Biochemist: The target is an HPt domain-containing protein from Pseudoalteromonas, and the binder is a nanobody.

Target sequence: MFNPNTIQQLKDDVGVDVLTQLMQVFLTESTKLVEQLTAKSVQQSEIERLAHSLKSCARSYGADQLADIAADIENAAKSSPELAIIESKISLLSEVHKKTLNSLPKLN

Starting nanobody: EVQLVESGGGLVQPGGSLRLSCAASGFSLSNHWTSWVRQAPGKGLEWIGTIASSGRLFYNPSLKSLVTISRDNSKNTLYLQMNSLRAEDTATYYCAAPAANNPGFGLHLLAYWGQGTTVTVSS

Co-folded model of the target and the binder:
């Protein structure tokens, strides 16, 4: 679900047509980050950075549930580098991302 | 640290053209999203356009016929070419960037700002 206040602020800043293009950027960039974080080959040293990027991207576009999960992953990578703990938080990521993309606003 | 410095402003007649520059230091323009924003006297901020780290360009539709954004990665410099200027284009022009690794775009997301360069369009 997208935060309506954040979406309205973006719409006020750039207009509906540009916002529609930006939501496609969000789709592309967030998918890339989720794929990197959920990849079997993800390097543990990259998880904090990737999670930080996903959190920032999602928050900027009002995808607050996705941003909250990314923040949990980022914090786990900072304070408890044990891979099993980090993996348990990553396991929720694909489903929340899918729900988020399925709720992309149609902006008229 | 991150620094943005605009230059190239000045007085120009209606119908004239001007190219503004924004020299970036502390980060590489090829790795960050960067925007041009303006503020007319007594008015709020108006987004002009943005260049993505990839080089993809986004423009305010109301200004798209007026402006062209480009960058020179070897000089780490962003440009704003403005043509067919009108008195209503009188403003302070800023380059700005979000916090690192954020493809953010809205005015509220811009964390680093230059001091601005003033453009006056007057006969």
């Amino acid at each position: 679900m997208f935060n309506p206040n954040t979406i309205q602020q973006l719409k006020d800043d750039v207009g509906v047509d540009v916002l529609t293009q930006l939501m496609q950027v969000f789709l592309t960039e967030s998918t890339k980050l989720v794929e990197q974080l959920t990849a079997k080959s993800v390097q543990q040293s990259e998880i904090e950075r990737l999670a930080h990027s996903l959190k920032s991207c999602a928050r900027s576009y009002g995808a607050d549930q996705l941003a909250d999960i990314a923040a949990d992953i980022e914090n786990a990578a900072k304070s408890s580098p044990e891979l099993a703990i980090i993996e348990s938080k990553i396991s929720l990521l694909s489903e929340v991302h899918k729900k988020t993309l399925n709720s992309l606003p149609k902006l008229n | 640290e991150v620094q943005l410095v605009e230059s190239g402003g000045g007085l120009v007649q209606p119908g004239g053209s001007l190219r503004l520059s924004c020299a970036a230091s502390g980060f590489s323009l090829s790795n960050h999203w960067t925007s041009w924003v303006r503020q007319a006297p007594g008015k709020g901020l108006e987004w002009i356009g943005t260049i993505a780290s990839s080089g993809r360009l986004f423009y305010n539709p109301s200004l798209k016929s007026l402006v062209t954004i480009s960058r020179d990665n070897s000089k780490n410099t962003l440009y704003l070419q403005m043509n067919s200027l009108r008195a209503e284009d009188t403003a302070t022009y800023y380059c700005a960037a979000p916090a690192a690794n954020n493809p953010g775009f809205g005015l509220h997301l811009l964390a680093y700002w230059g001091q601005g360069t003033t453009v006056t369009v007057s006969s």

Where do they meet?

Structural biologist: On a helical face of the target. Every structure and binding outcome here is computed, not measured. Numbered sequentially along each chain, the target's hydrophobic Val14, Val18, Leu22 and Val25 meet the nanobody's Trp33, Trp47, Phe58, Pro61 and Phe105. The CDR3 loop also reaches target Gln9, Leu10, Asp13, Ser56, Cys57 and Ser60.

Biochemist: Call the best nanobody so far the parent. What does His108→Glu in its CDR3 do?

Structural biologist: The mutant is predicted to bind worse. His108 rests against target Gln9 and Leu10, whereas the glutamate version cannot be placed reliably. Repulsion from nearby target Asp13 is one possible reason.

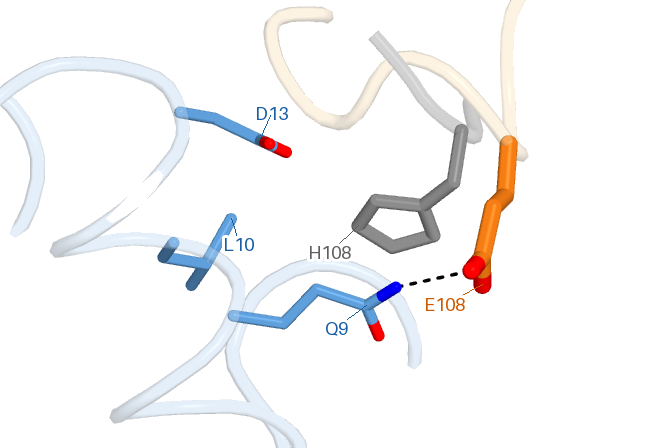
His108→Glu, with the old side chain in gray, the new one in orange, and target Gln9, Leu10 and Asp13 in blue. In every panel, a dashed line is a polar contact in that particular model; the description keeps to bonds found in a majority of the models.

Biochemist: And Ser54→Asp in CDR2?

Structural biologist: It is predicted to bind better and becomes the parent. Neither residue contacts the target steadily, so the benefit may be indirect. Binder Arg56 gains a salt bridge to target Glu29, though it also nears the like-charged target Lys32. Binder Pro103 now meets Glu29 too, while binder Phe58 leaves target Leu22.

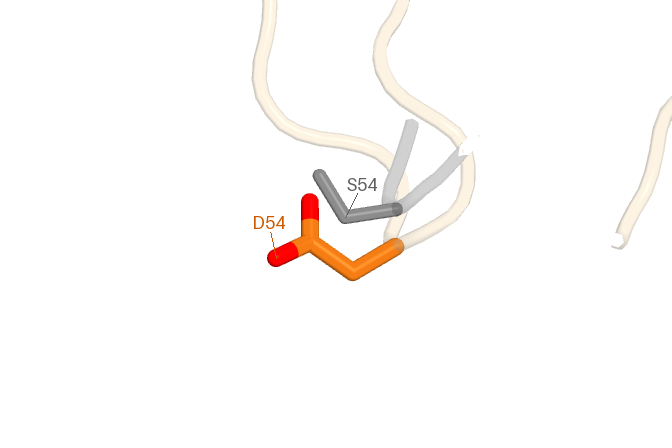
Ser54→Asp, with no target residue close enough to draw.

Biochemist: What about His108→Ala?

Structural biologist: Better binding is predicted, so alanine is carried forward. In this parent, histidine touches target Gln9 and Leu10 and hydrogen-bonds to Asp13 and Ser60. Alanine keeps only the backbone bond to Asp13, while binder Phe105 gains contact with target Val14. The histidine ring seems dispensable despite its contacts.

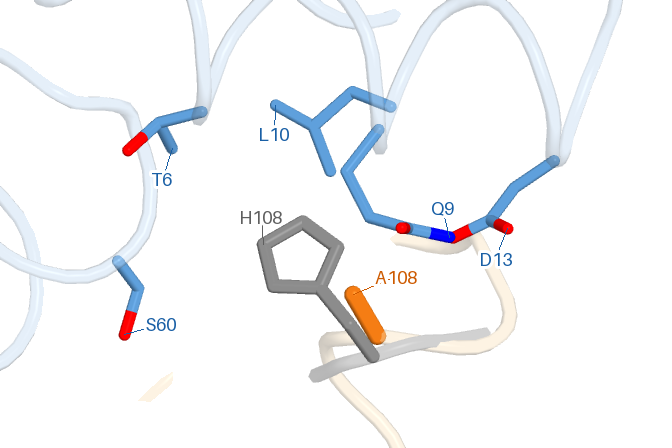
His108→Ala beside target Thr6, Gln9, Leu10, Asp13 and Ser60.

Biochemist: How does Phe105→Pro in CDR3 fare?

Structural biologist: This mutant is predicted to bind far worse. Phenylalanine spans target Val14, Val18, Gln21 and Leu22, but proline reaches only Val14 and Leu22. Binder Ala108 also loses its backbone bond to target Asp13. In this loop, apparently, nothing makes up for the missing ring.

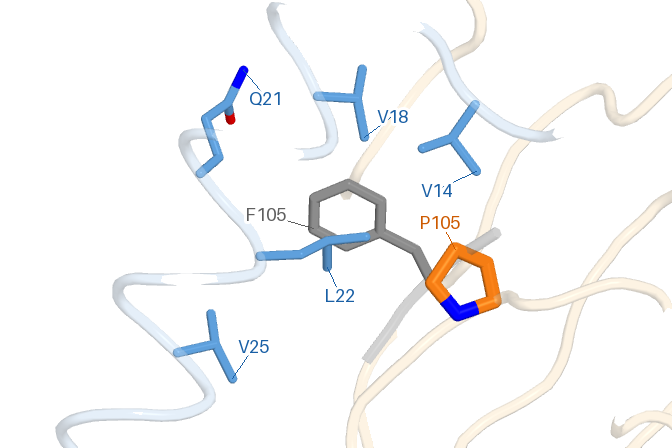
Phe105→Pro with target Val14, Val18, Gln21, Leu22 and Val25.

Biochemist: Suppose CDR3 takes Asn102→Phe, Leu107→Ile and Leu109→Asn together?

Structural biologist: Predicted binding is worse, and the pose shifts. Position 102 trades hydrogen bonds to target Ser56 and Ser60 for contact with Cys57 and Tyr61. Ile107 holds target Asp13 as leucine does. Asn109 bonds to the backbone of target Ser60 but lacks leucine's contacts with Leu10 and Tyr61. No substitution can be blamed individually.

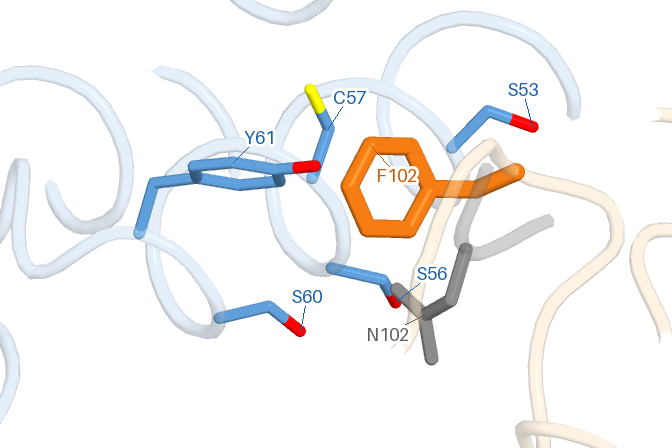
Asn102→Phe among target Ser53, Ser56, Cys57, Ser60 and Tyr61.

Biochemist: And Asn101→Gly, Phe105→Val and Leu107→Phe in that loop?

Structural biologist: That combination is also predicted to bind worse. Gly101 loses asparagine's hydrogen bond to target His52 and only grazes Ser53. Val105 keeps target Val14 and Leu22 but misses Val18 and Gln21, while Phe107 preserves the Asp13 contacts. The smaller residues are plausible causes, though neither is isolated.

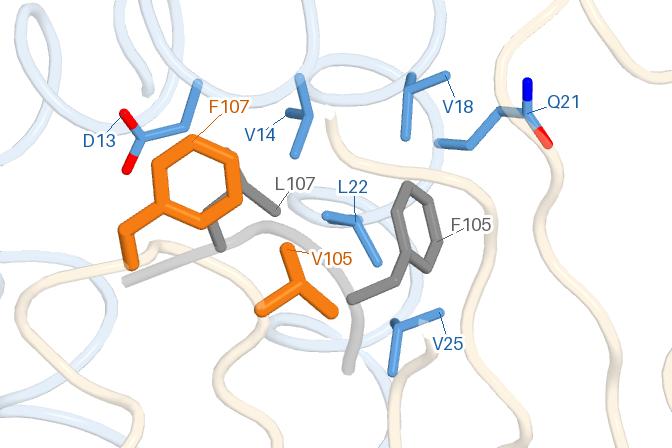
Phe105→Val and Leu107→Phe with target Asp13, Val14, Val18, Gln21, Leu22 and Val25.

Biochemist: What comes of Gly104→Phe, Phe105→Pro and Ala111→Asp, all in CDR3?

Structural biologist: The mutant is predicted to bind better, and all three enter the parent. Gly104 only skims the target, but in a shifted pose Phe104 lies against target Val14 and Leu22 and makes a backbone hydrogen bond to Tyr61. Position 105 leaves that hydrophobic patch and just brushes target Leu10 and Ser60. Position 111 has no steady contact either way. Since Pro105 alone is unfavorable, the new ring probably takes over from the old, although Asp111 may contribute.

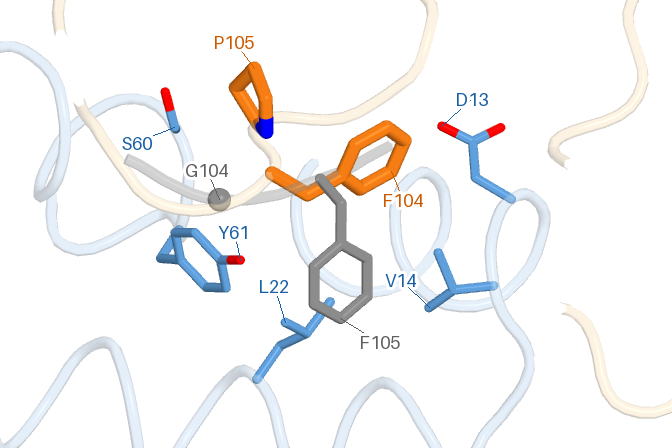
Gly104→Phe and Phe105→Pro, with the old binder laid onto the new pose, near target Asp13, Val14, Leu22, Ser60 and Tyr61.

Biochemist: What about the neighboring Pro103→Lys?

Structural biologist: Far worse binding is predicted. Proline nestles against target Val25 and Tyr61, and the lysine mutant has no dependable placement. A long, charged side chain probably suits this largely nonpolar spot poorly.

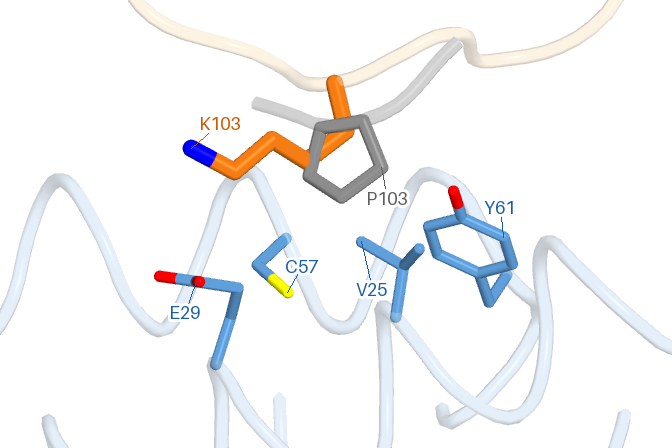
Pro103→Lys with target Val25, Glu29, Cys57 and Tyr61.

Biochemist: And Phe58→Asn in CDR2?

Structural biologist: It is predicted to bind much worse. The ring covers target Val18, Gln21 and Leu22, while asparagine meets only Val25. Binder Trp47 also slips from target Val14 to Leu22. A new salt bridge from binder Asp54 to target Lys32 apparently cannot repay the lost hydrophobic cover.

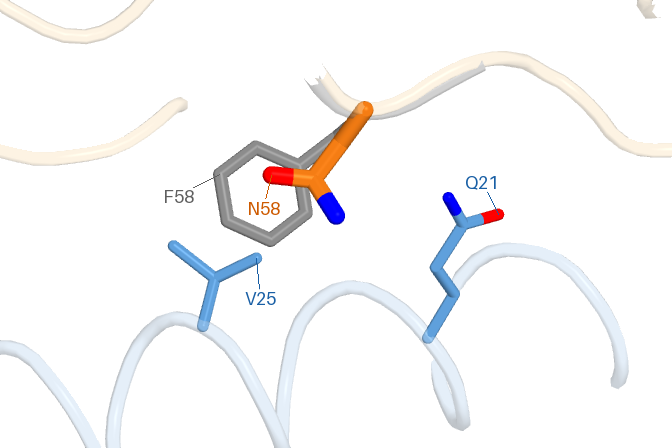
Phe58→Asn, with the old binder laid onto the new pose, near target Gln21 and Val25.

Biochemist: What does Ala100→Glu do in CDR3?

Structural biologist: This mutant is predicted to bind better and becomes the parent. Alanine hardly reaches target His52 and Ser56. Glutamate lies against both and hydrogen-bonds to His52, while binder Asn102 gains a bond to Ser56. Its length and carboxylate seem well matched to this polar edge.

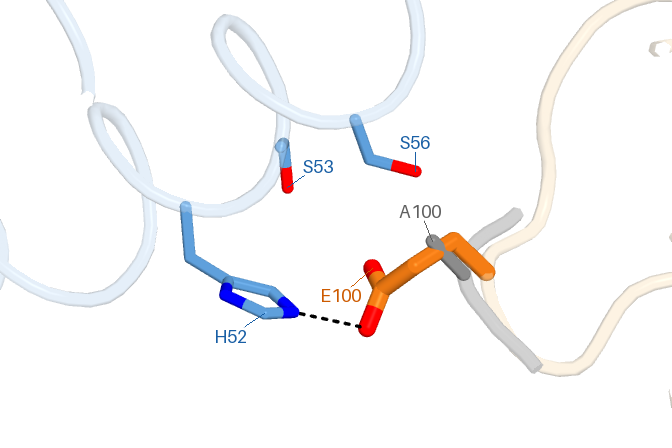
Ala100→Glu beside target His52, Ser53 and Ser56.

Biochemist: How about Trp33→Asp in CDR1?

Structural biologist: Predicted binding is far worse. Tryptophan covers target Leu22 and Val25, and with aspartate no trustworthy arrangement emerges. A small, charged group is presumably a poor replacement for a broad ring on these nonpolar side chains.

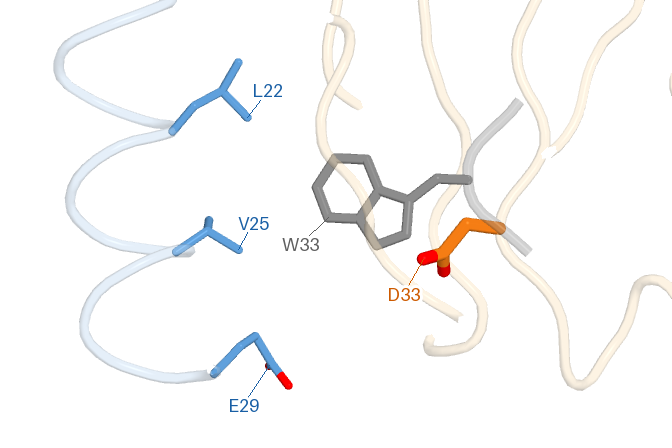
Trp33→Asp with target Leu22, Val25 and Glu29.

Biochemist: And Pro103→Ser?

Structural biologist: It is predicted to bind worse. Serine keeps proline's contact with target Tyr61 but loses Val25, and binder Leu109 comes away from target Ser60. This suggests that position 103 needs some nonpolar bulk.

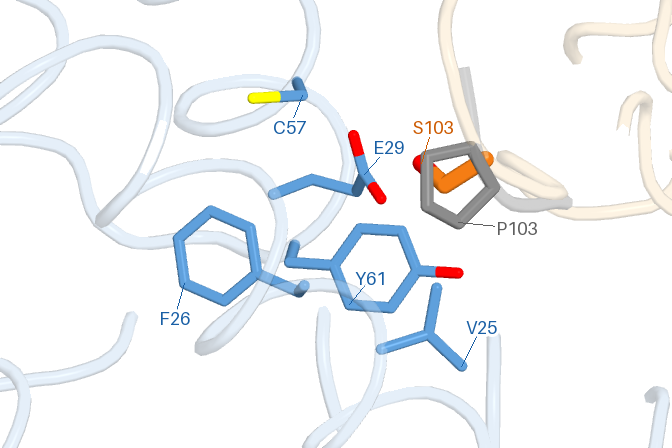
Pro103→Ser among target Val25, Phe26, Glu29, Cys57 and Tyr61.

Biochemist: What happens with Pro105→Arg?

Structural biologist: The mutant is predicted to bind far worse. Where proline lightly touches target Leu10 and Ser60, arginine hydrogen-bonds to Ser60. However, binder Asn102, Leu107 and Leu109 lose their close fit against target Cys57, Asp13 and Ser60, respectively. Proline may help shape this version of the loop, or arginine may crowd it.

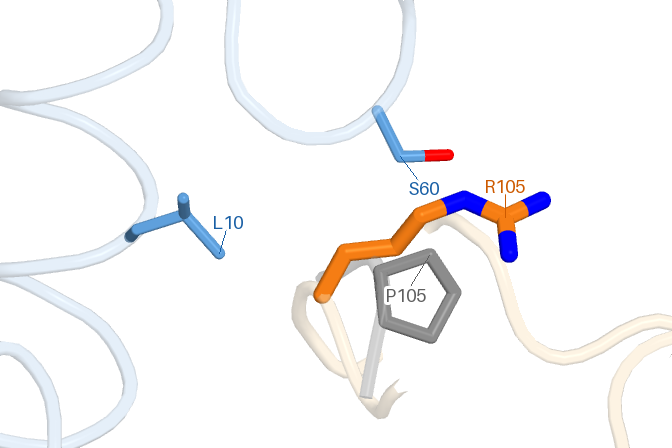
Pro105→Arg beside target Leu10 and Ser60.

Biochemist: Take Asn102→Gly, Pro103→Ser and Leu109→Asp together. What then?

Structural biologist: Much worse binding is predicted. Gly102 gives up the bond to target Ser56 and the contact with Cys57. Ser103 meets Cys57 instead of target Val25 and Tyr61, and Asp109 scarcely reaches target Ser60, where leucine rests. Binder Phe104 also loses its bond to Tyr61. Ser103 alone costs less, so one or both of the others probably add harm.

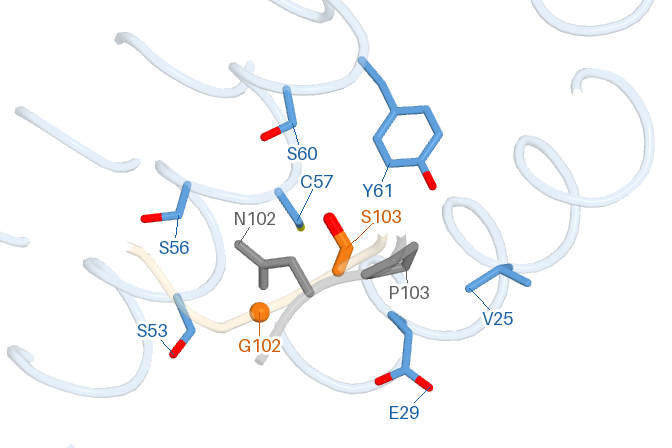
Asn102→Gly and Pro103→Ser with target Val25, Glu29, Ser53, Ser56, Cys57, Ser60 and Tyr61.

Biochemist: And Ala108→Arg?

Structural biologist: Predicted binding is about the same, so the parent keeps alanine. Ala108 has no steady contact in this parent, and arginine reaches target Gln9 without evident benefit. That tolerance hints that glutamate's trouble here comes from its negative charge more than its size.

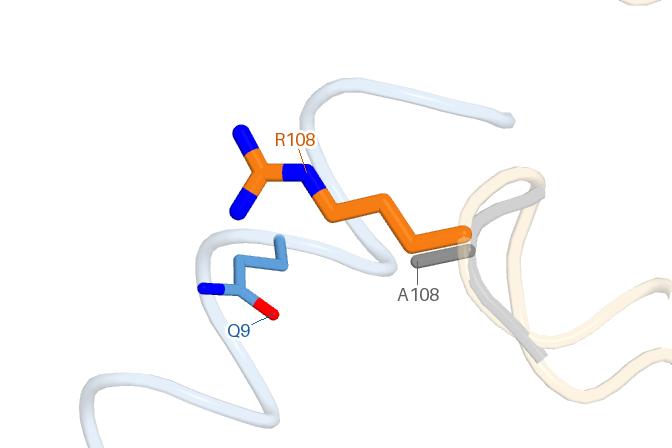
Ala108→Arg beside target Gln9.

Biochemist: What about Glu100→His?

Structural biologist: It is predicted to bind worse. Histidine still touches and hydrogen-bonds to target His52, but loses glutamate's contact with Ser56. That contact, or the negative charge, may account for the difference.

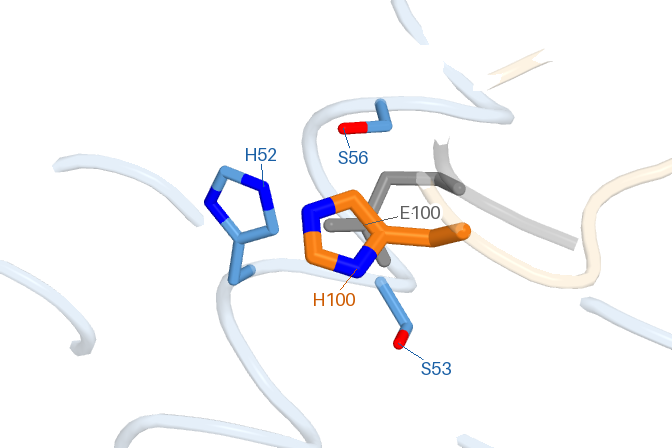
Glu100→His with target His52, Ser53 and Ser56.

Biochemist: How does Pro103→Val fare?

Structural biologist: It is predicted to bind about as well as the parent, which stays. Valine retains target Val25 and Tyr61 and adds Phe26. Taken with lysine and serine, this suggests that a compact nonpolar side chain matters more than proline's ring.

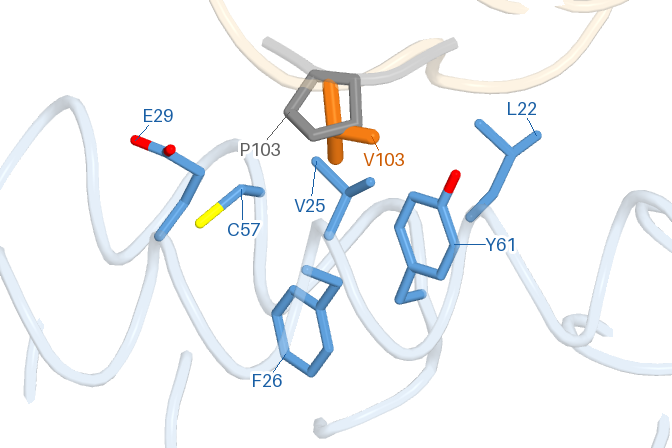
Pro103→Val among target Leu22, Val25, Phe26, Glu29, Cys57 and Tyr61.

Biochemist: And Arg56→Leu in CDR2?

Structural biologist: Predicted binding is essentially unchanged, and arginine stays. In this parent it only grazes target Val25, with no salt bridge to Glu29, and leucine makes no lasting contact. There seems to be little to lose.

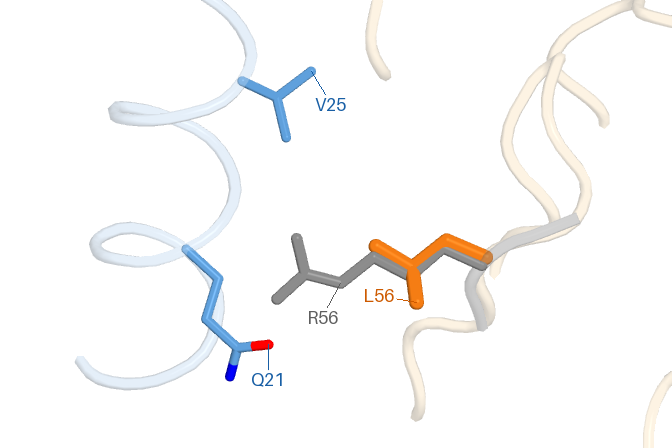
Arg56→Leu near target Gln21 and Val25.

Biochemist: What does Gly106→Arg do in CDR3?

Structural biologist: The mutant is predicted to bind far worse. Glycine skims target Leu10 and Asp13, while arginine leans on Leu10 and hydrogen-bonds to Gln9. Elsewhere, binder Arg56 regains its salt bridge, but binder Trp33 loses target Leu22 and binder Asn102 loses target Cys57. These mixed changes do not clearly explain so large a drop; the loop may need glycine's small size or flexibility.

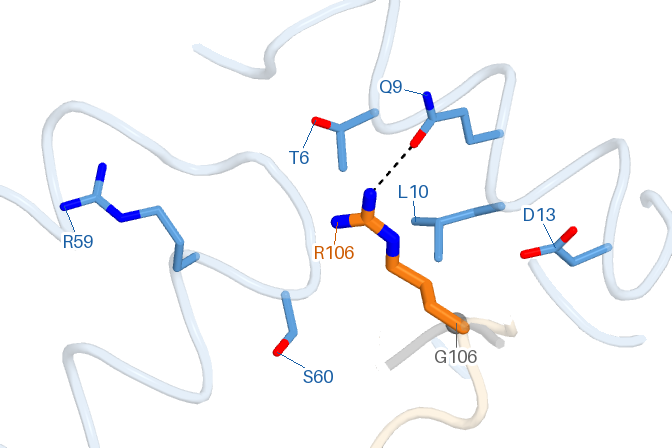
Gly106→Arg with target Thr6, Gln9, Leu10, Asp13, Arg59 and Ser60.

Biochemist: Which design is best overall?

Structural biologist: The one carrying Ser54→Asp, Ala100→Glu, Gly104→Phe, Phe105→Pro, His108→Ala and Ala111→Asp. It is predicted to bind far better than the starting nanobody, and its interface is modelled with confidence.

Its sequence: EVQLVESGGGLVQPGGSLRLSCAASGFSLSNHWTSWVRQAPGKGLEWIGTIASDGRLFYNPSLKSLVTISRDNSKNTLYLQMNSLRAEDTATYYCAAPAENNPFPGLALLDYWGQGTTVTVSS

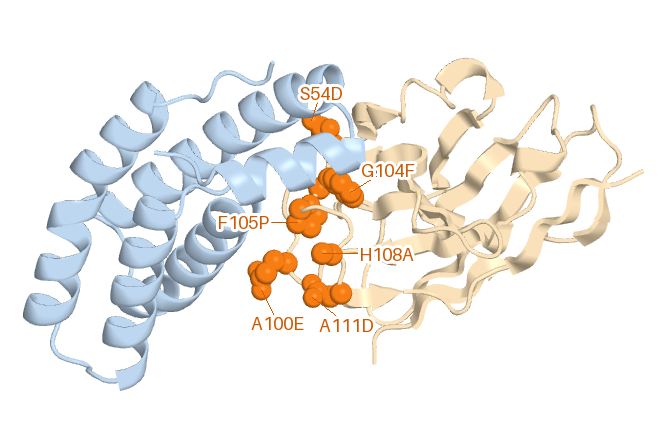
The whole final complex, with the target pale blue, the binder pale orange and side chains that differ from the start as orange spheres.

Biochemist: So what does this target want from a binder?

Structural biologist: The predictions favor hydrophobic cover over target Val14, Val18, Leu22 and Val25. The binder supplies it with aromatic Trp33, Phe58 and Phe104, supported by framework Trp47 and Pro61, plus a compact nonpolar residue, proline or valine, at 103.

At the polar edge, they favor binder Glu100 against target His52 and Ser56. The best design also keeps Asn102 bonded to target Ser56, Leu109 against target Ser60, and backbone bonds from Phe104 and Leu107 to target Tyr61 and Asp13, though no single substitution establishes their separate worth.

Binder positions 56 and 108 allow some variety. The predictions argue against glutamate at 108, small polar replacements at 33 or 58, lysine or serine at 103, arginine at 105 or 106, and removing the ring at 105 without supplying one at 104.